Scientist: The target is a HotDog ACOT-type domain-containing protein, with this sequence: MTSTTTVPPIEARMAEIVFPNHTNHMGTLFGGQALAWMDKAAFLAASRYARRAVVTARSEQVDFKLPIRQGQMVETIARVVSVGRSSIKVEVELIAEDLLSGARELCTRGHFVMIALDADGKPTSVPPLSTDADRAESD

The starting minibinder is: SEVDFDNMSEDEIVEYFENLLDKKGDYSEQQKEQFRKFLKKKVKDYKKYGKDVYESPKEFAEFIEMIMDYFLNN

Structure prediction before any mutation:
């Protein structure tokens, strides 16, 4: 039997189409909808990393760089970037893609601090963030 | 925070933040409904886990107000 090194997943990806009900009268994605998708992606990344229930404690540095428009695909990419004892910091990016041309642009980036919980609803330890014991300086 | 969320119902906390949102600007009914759905989820988490996740009601309020500020920027 071949043994494989099991590393917790550190990434989750979602894809959505921006429909008219997601946008203002100018056809631009509402910031609140963007945040809802980002929070969901952070939840997925943190849940899969910890294999525990998680909740969002706070969000940080959400930067709306470019508008996202009706008809674009939005790929939401959440990646675990640091961990504490029970906390998981997840960086989330919204990347808009033009479905016909394939052009992609980073439109929004933010960070979410997630807390892992045990069966009793109390904060619980998460695995340390490590991809290789021999590469201590890696991010 | 001036408000003690621990003595408020979920609906009372939601109404508190909805009133704050209305003071920050004119939002469409669609934006308000999206915020309400997001807020209800976070208020439920607060009531269930708050003392173990947030140090104080003030920290929860700061989280929600930060979310509201991001609503305002788009």
């Amino acid at each position: 039997m071949t043994s494989t090194t099991t590393v917790p997943p550190i990434e989750a990806r979602m894809a959505e189409i921006v429909f008219p009900n997601h946008t203002n009268h100018m056809g631009t994605l509402f910031g609140g909808q963007a945040l809802a998708w980002m929070d969901k992606a952070a939840f997925l990344a943190a849940s899969r990393y910890a294999r525990r229930a998680v909740v969002t404690a706070r969000s940080e540095q959400v930067d709306f760089k470019l508008p996202i428009r009706q008809g674009q695909m939005v790929e939401t990419i959440a990646r675990v970037v640091s961990v504490g004892r029970s906390s998981i910091k997840v960086e989330v990016e919204l990347i808009a893609e033009d479905l016909l041309s394939g052009a992609r642009e980073l439109c929004t980036r933010g960070h979410f601090v997630m807390i892992a919980l045990d069966a009793d609803g109390k904060p619980t330890s998460v695995p340390p963030l490590s991809t290789d014991a021999d590469r201590a300086e890696s991010d | 925070s001036e408000v003690d969320f621990d003595n408020m119902s979920e609906d009372e906390i939601v109404e508190y933040f909805e009133n704050l949102l209305d003071k920050k600007g004119d939002y469409s009914e669609q934006q308000k409904e999206q915020f309400r759905k997001f807020l209800k989820k976070k208020v439920k988490d607060y009531k269930k886990y708050g003392k173990d996740v947030y140090e104080s009601p003030k920290e929860f309020a700061e989280f929600i107000e930060m979310i509201m500020d991001y609503f305002l920027n788009n």

All structures and binding effects here are computed, not measured.

In which direction do the binder replacements Asp52 to Tyr and Tyr70 to Ile push predicted binding?

Colleague: Upward, so this variant becomes the parent. At position 52, in helix 2, tyrosine gives up a salt bridge to target Lys122 but lies along the whole Gly121 to Pro123 loop. In helix 3, Tyr70 touches target Val62, whereas isoleucine also reaches Gly31, Leu35 and Phe64, a largely greasy patch. Binder Tyr54 and Asn74 gain hydrogen bonds to the backbone of target Ala57 and Gly31, respectively. Either replacement could be responsible.

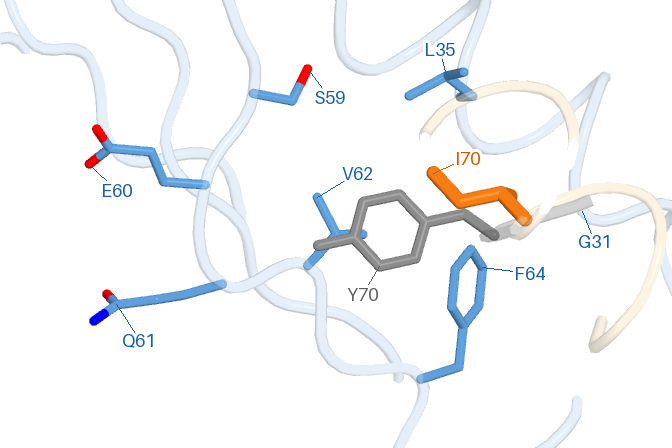
Tyr70 to Ile, with the old side chain gray, the new one orange, and target residues including Gly31, Leu35, Val62 and Phe64 blue. The close-ups each come from a single predicted structure, whose polar contacts are dashed; the text counts only contacts that most of the models share.

Scientist: Is the binder predicted to bind better with Ile67 to Phe and Ile70 to Tyr, both in helix 3?

Colleague: No, worse. Phe67 meets target Leu35 just as isoleucine does, but Tyr70 loses target Gly31 and Val62, and binder Asn74 lets go of target Gly31 and Phe64. The rings may be too bulky for this end of the helix to settle.

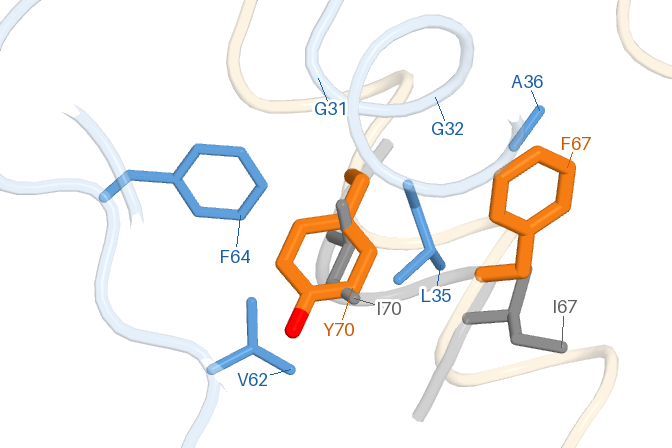
Ile67 to Phe and Ile70 to Tyr, with target Gly31, Leu35, Val62 and Phe64.

Scientist: Does the Phe38 to Tyr variant, changed in helix 2, show enhanced predicted affinity over the parent?

Colleague: No, comparable, and the parent stays. The added hydroxyl hydrogen-bonds to target Asp39, but the ring leaves target Ala36, and binder Tyr54 loses its bond to the backbone of target Thr56. Gains and losses may cancel.

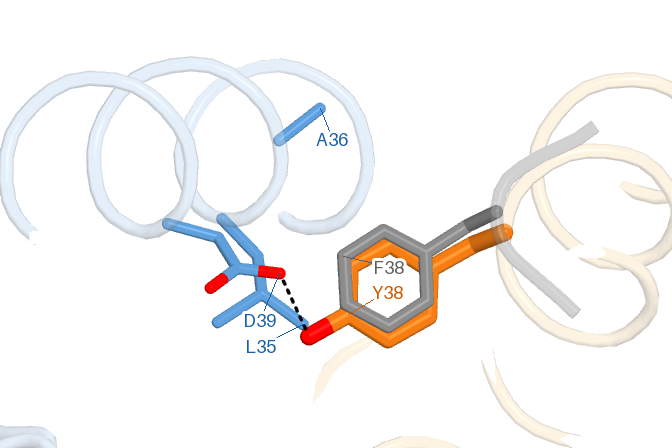
Phe38 to Tyr, with target Leu35, Ala36 and Asp39.

Scientist: Which way do Gln30 to Leu and Tyr49 to Lys, both in helix 2, move predicted binding?

Colleague: Steeply downward, with no reliable placement of the binder. In the parent, Gln30 hydrogen-bonds to the backbone of target Asn21 and touches Phe30, while Tyr49 covers target Val55, Leu117 and Gly121. Leucine cannot make that bond, and lysine brings charge to a nonpolar patch, so either could matter.

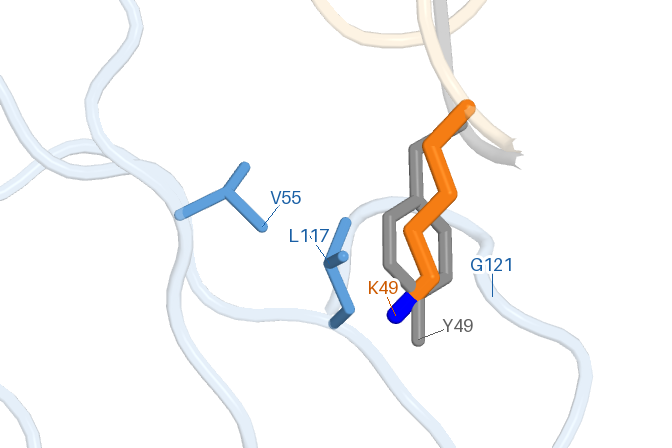
Tyr49 to Lys, with target Val55, Leu117 and Gly121.

Scientist: Does Phe63 to Leu, in helix 3, give better modelled binding?

Colleague: No, worse. Phenylalanine rests against Thr56 and Arg58 on a target strand, while leucine only grazes Thr56 and Ser59. The backbone bonds from binder Tyr54 to target Ala57 and from binder Asn74 to target Gly31 also go. A broad ring seems to cover this strand better.

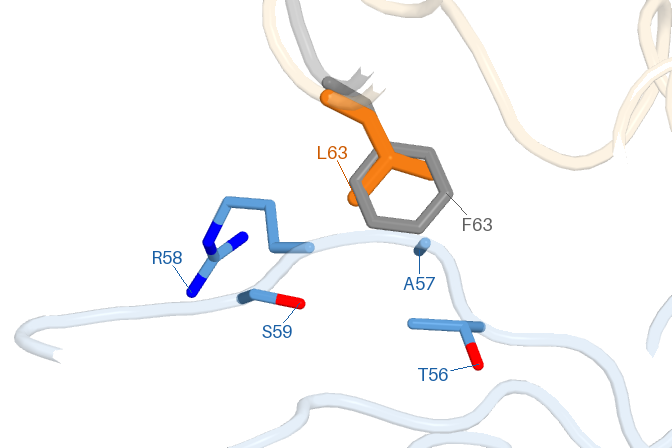
Phe63 to Leu, with target Thr56, Ala57, Arg58 and Ser59.

Scientist: Is affinity expected to be enhanced in the Ile67 to Leu variant?

Colleague: No, diminished. Both isomers touch target Leu35, but nearby binder Ile70 loses target Gly31. Moving the side chain's branch point may subtly shift how helix 3 sits.

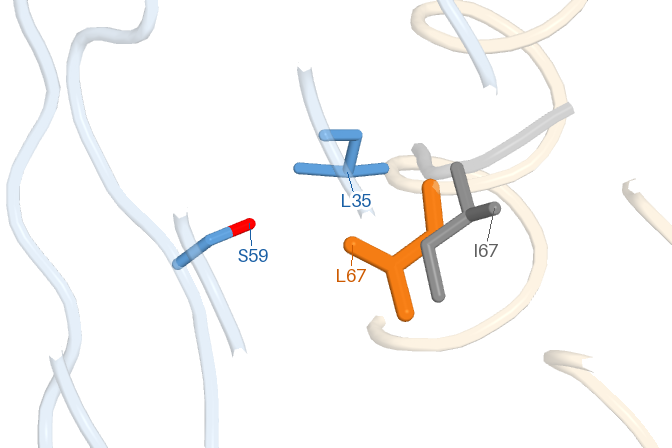
Ile67 to Leu, with target Leu35 and Ser59.

Scientist: Where does Tyr54 to His, in the loop after helix 2, send predicted binding?

Colleague: Downward. Histidine still contacts target Ala57, but tyrosine's hydrogen bonds to the backbone of target Thr56 and Ala57 disappear. The shorter side chain probably cannot reach them.

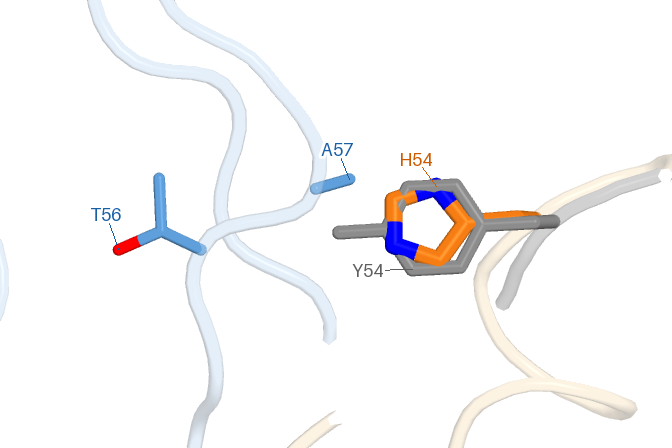
Tyr54 to His, with target Thr56 and Ala57.

Scientist: Should the binder bind better with Gln34 to Arg, Tyr49 to Glu and Tyr52 to Phe, all in helix 2?

Colleague: No, it is predicted to be far worse. Arg34 leans on target Phe30, which glutamine only brushes, and Phe52 keeps tyrosine's contacts. Glu49 loses target Val55 and puts a charge beside Leu117, making it my main suspect, though it is not isolated. Binder Asn74 also trades target Gly31 and Phe64 for Phe30.

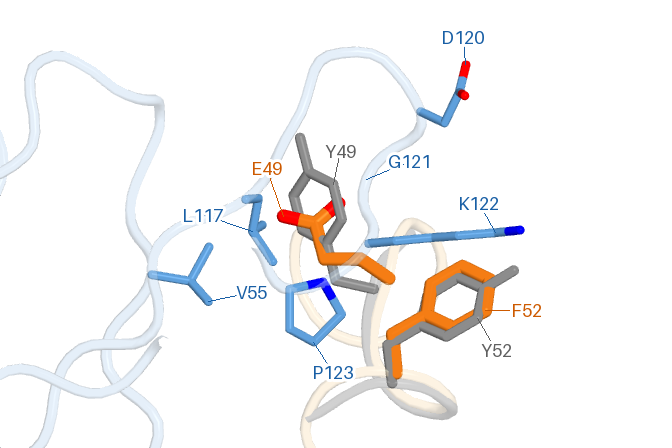
Tyr49 to Glu and Tyr52 to Phe, with target Val55, Leu117, Gly121, Lys122 and Pro123.

Scientist: Does the variant with Ser56 to Asn and Phe63 to Tyr have enhanced computed affinity?

Colleague: Yes, enhanced, and it is the new parent. Loop position 56 makes no lasting target contact either way. Tyr63 keeps target Arg58 and exchanges Thr56 for Ala57 and Ser59, and a hydroxyl may suit that fairly polar strand. Yet binder Lys42 and Tyr54 lose hydrogen bonds to target Thr56, so the contacts do not clearly explain the gain.

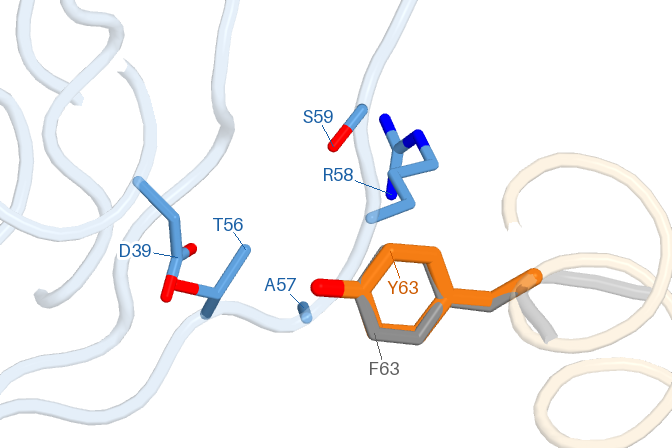
Phe63 to Tyr, with target Thr56, Ala57, Arg58 and Ser59.

Scientist: In which direction do Ile70 to Leu and Phe71 to Leu, late in helix 3, take predicted binding?

Colleague: Downward. Leu70 loses target Gly31, and Leu71 only skims target Gly32, where the ring sits snugly. Binder Asn74 loses its backbone bond, and binder Phe38 leaves target Leu35 and Ala36. Both leucines seem to fit the glycine surface less closely.

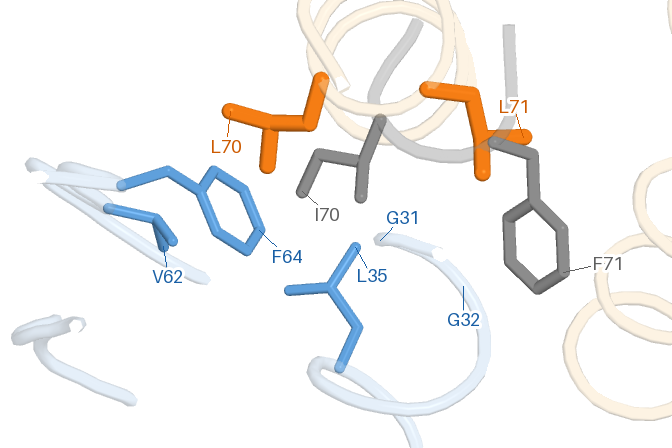
Ile70 to Leu and Phe71 to Leu, with target Gly31, Gly32, Leu35, Val62 and Phe64.

Scientist: Is binding predicted to be better with the binder's Tyr52 to Trp and Tyr63 to Pro?

Colleague: No, far worse, and no dependable bound arrangement emerges. Proline removes the ring from target Ala57 to Ser59 and may distort helix 3. Tryptophan could also crowd the target's Gly121 to Pro123 loop; their effects cannot be separated.

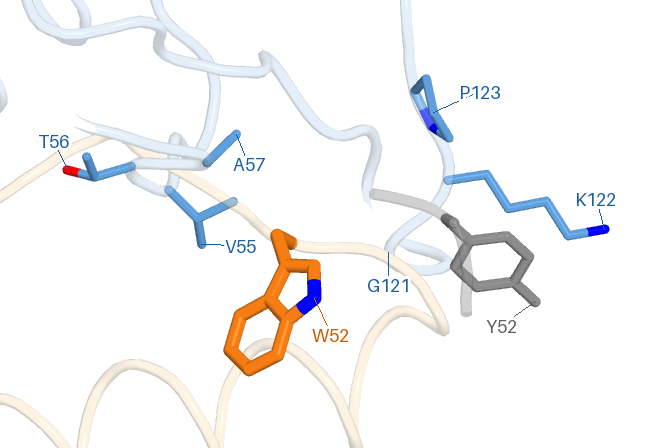
Tyr52 to Trp, laid onto the parent's pose, with target Gly121, Lys122 and Pro123.

Scientist: Does the variant with Asp22 to Asn in helix 1, plus Gln31 to Glu and Gln34 to Val in helix 2, show enhanced predicted affinity?

Colleague: Yes, enhanced, so all three carry forward. Position 22 has no regular target contact, and binder position 31 touches target Phe30 before and after. Val34 replaces a hydrogen bond to target Gln33 with close packing against it. Binder Lys42 regains its bond to target Thr56, while binder Gln30 loses its bond to target Asn21. This variant alone cannot apportion the credit.

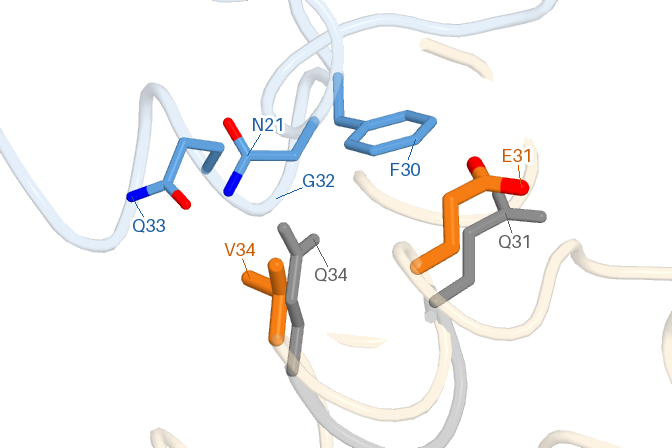
Gln31 to Glu and Gln34 to Val, with target Asn21, Phe30, Gly32 and Gln33.

Scientist: Which way does the binder's Phe71 to Thr push modelled binding?

Colleague: Downward. Threonine hardly reaches target Gly32, and a new contact there from binder Val34 does not compensate. Glycine leaves the backbone exposed, and a flat ring probably covers it better than a small polar group.

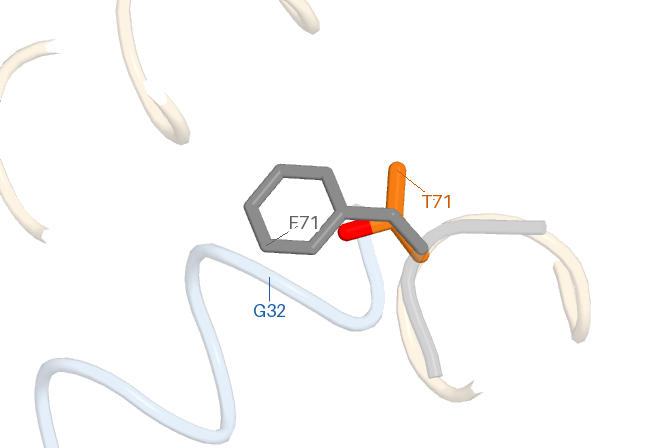
Phe71 to Thr, with target Gly32.

Scientist: Is the binder expected to bind better with Ser28 to Gly, in the loop before helix 2, plus Glu31 to Met and Ile70 to Met?

Colleague: No, far worse. Gly28 loses a faint contact with target Phe30, Met31 keeps its contact there, and Met70 loses target Gly31. Binder Gln30 shifts from target Phe30 to Asn21, and binder Phe38 leaves target Leu35. These modest changes hardly explain so large a drop, though added flexibility might contribute.

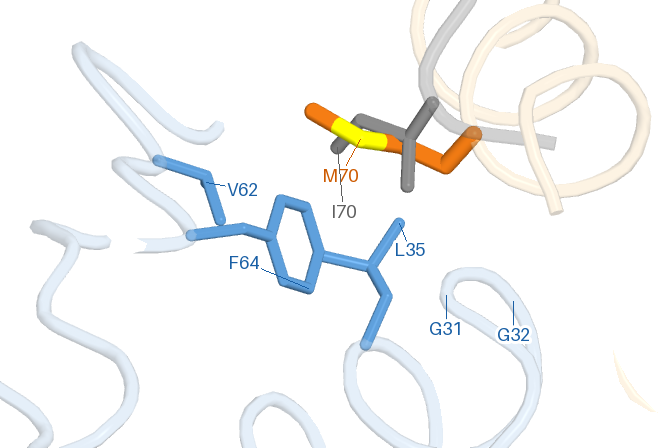
Ile70 to Met, with target Gly31, Leu35, Val62 and Phe64.

Scientist: Does the binder's Val34 to Gln variant show enhanced affinity in the predictions?

Colleague: No, diminished. Glutamine touches target Phe30 instead of Gln33. Binder Gln30 recovers its bond to target Asn21, but binder Lys42 loses its bond to target Thr56. This lone reversal suggests that compact valine contributes to the earlier gain.

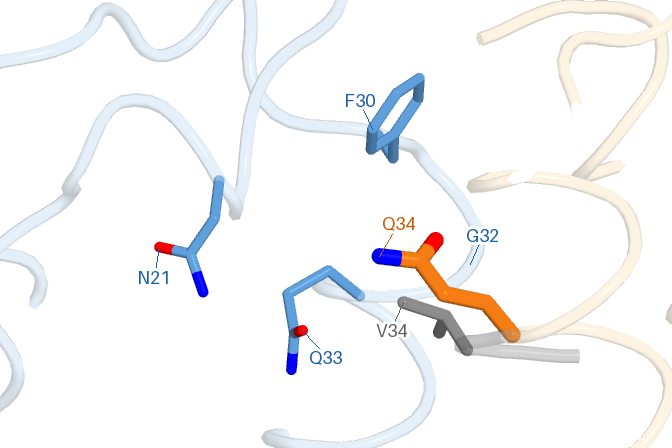
Val34 to Gln, with target Asn21, Phe30, Gly32 and Gln33.

Scientist: In which direction does the binder's Phe38 to Leu move predicted binding?

Colleague: Upward, making it the parent. Leucine keeps target Asp39 but gives up Leu35 and Ala36. Binder Val53 gains target Val55, and binder Tyr54 switches its backbone bond from target Ala57 to Thr56. Less bulk here may let the neighboring parts settle better.

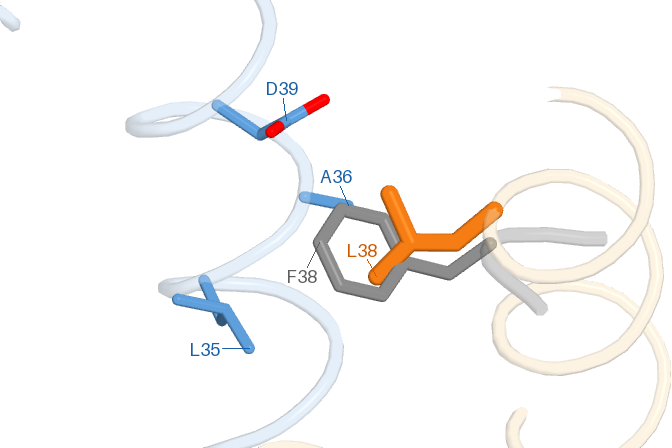
Phe38 to Leu, with target Leu35, Ala36 and Asp39.

Scientist: Is modelled binding better with the binder's Val53 to Asp, Tyr63 to Ile and Phe71 to Tyr?

Colleague: No, far worse, with the binder's position left uncertain. Aspartate puts charge where helix 2 meets nonpolar target Val55 and Ala57. Isoleucine removes the ring now lying on target Thr56 and Arg58, and tyrosine adds a hydroxyl near target Gly32. Any of them could contribute.

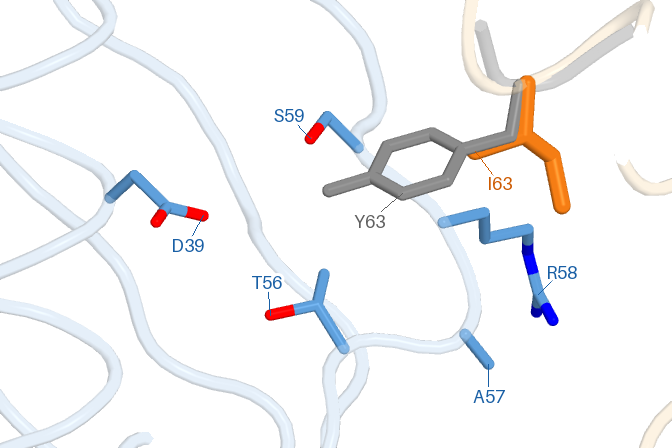
Tyr63 to Ile, laid onto the parent's pose, with target Thr56, Ala57, Arg58 and Ser59.

Scientist: Does the binder variant with Glu31 to Tyr, Leu38 to Phe and Tyr54 to Arg show enhanced predicted affinity?

Colleague: No, greatly diminished. Tyr31 keeps target Phe30 and adds a bond to the backbone of Gly32, Phe38 regains target Leu35 and Ala36, and Arg54 bonds to the backbone of target Ala57 instead of Thr56. Restoring Phe38 undoes a favorable replacement, but the richer contacts do not explain a fall this large.

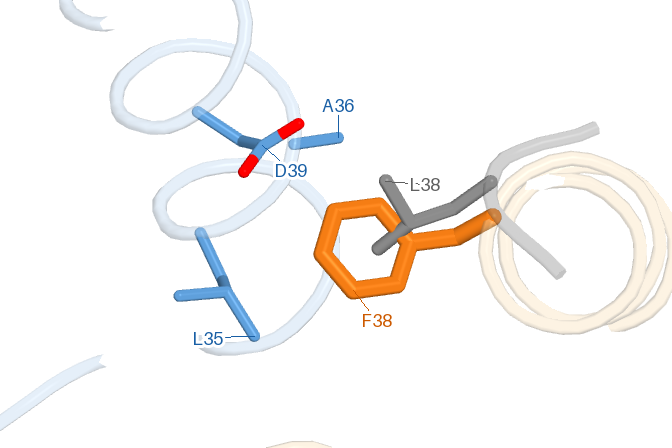
Leu38 to Phe, with target Leu35, Ala36 and Asp39.

Scientist: Which design comes out best overall?

Colleague: The Phe38 to Leu variant, predicted to bind far better than the start, with a confidently modelled interface. It also carries Asn22, Glu31, Val34, Tyr52, Asn56, Tyr63 and Ile70: SEVDFDNMSEDEIVEYFENLLNKKGDYSEQEKEVFRKLLKKKVKDYKKYGKYVYENPKEFAEYIEMIMDIFLNN

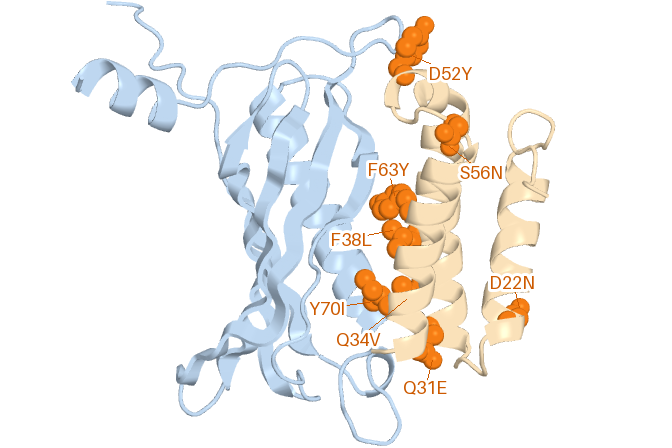
The final complex, with the target pale blue, the binder pale orange and side chains that differ from the start as orange spheres.

Scientist: So what does this target want from a binder?

Colleague: In helix 2, the predictions favor compact nonpolar side chains: Val34 against target Gln33, and Leu38 beside target Asp39, which also forms a salt bridge with binder Lys42. The best design then covers target Val55, Leu117 and the Gly121 to Pro123 loop with Tyr49, Tyr52 and Val53, although those positions only vary alongside others.

The predictions also favor Tyr54 bonding to the target strand's backbone, a ring at binder position 63 along that strand, and Phe71 over target Gly32. They prefer Ile67 against target Leu35, and lean toward Ile70, which reaches target Gly31 as well as Leu35, Val62 and Phe64.

They argue against shrinking the binder's rings at 54, 63 and 71 and, less certainly, against charge at 49 or 53 and proline in helix 3. Extra contacts or hydrogen bonds alone do not ensure better predicted binding.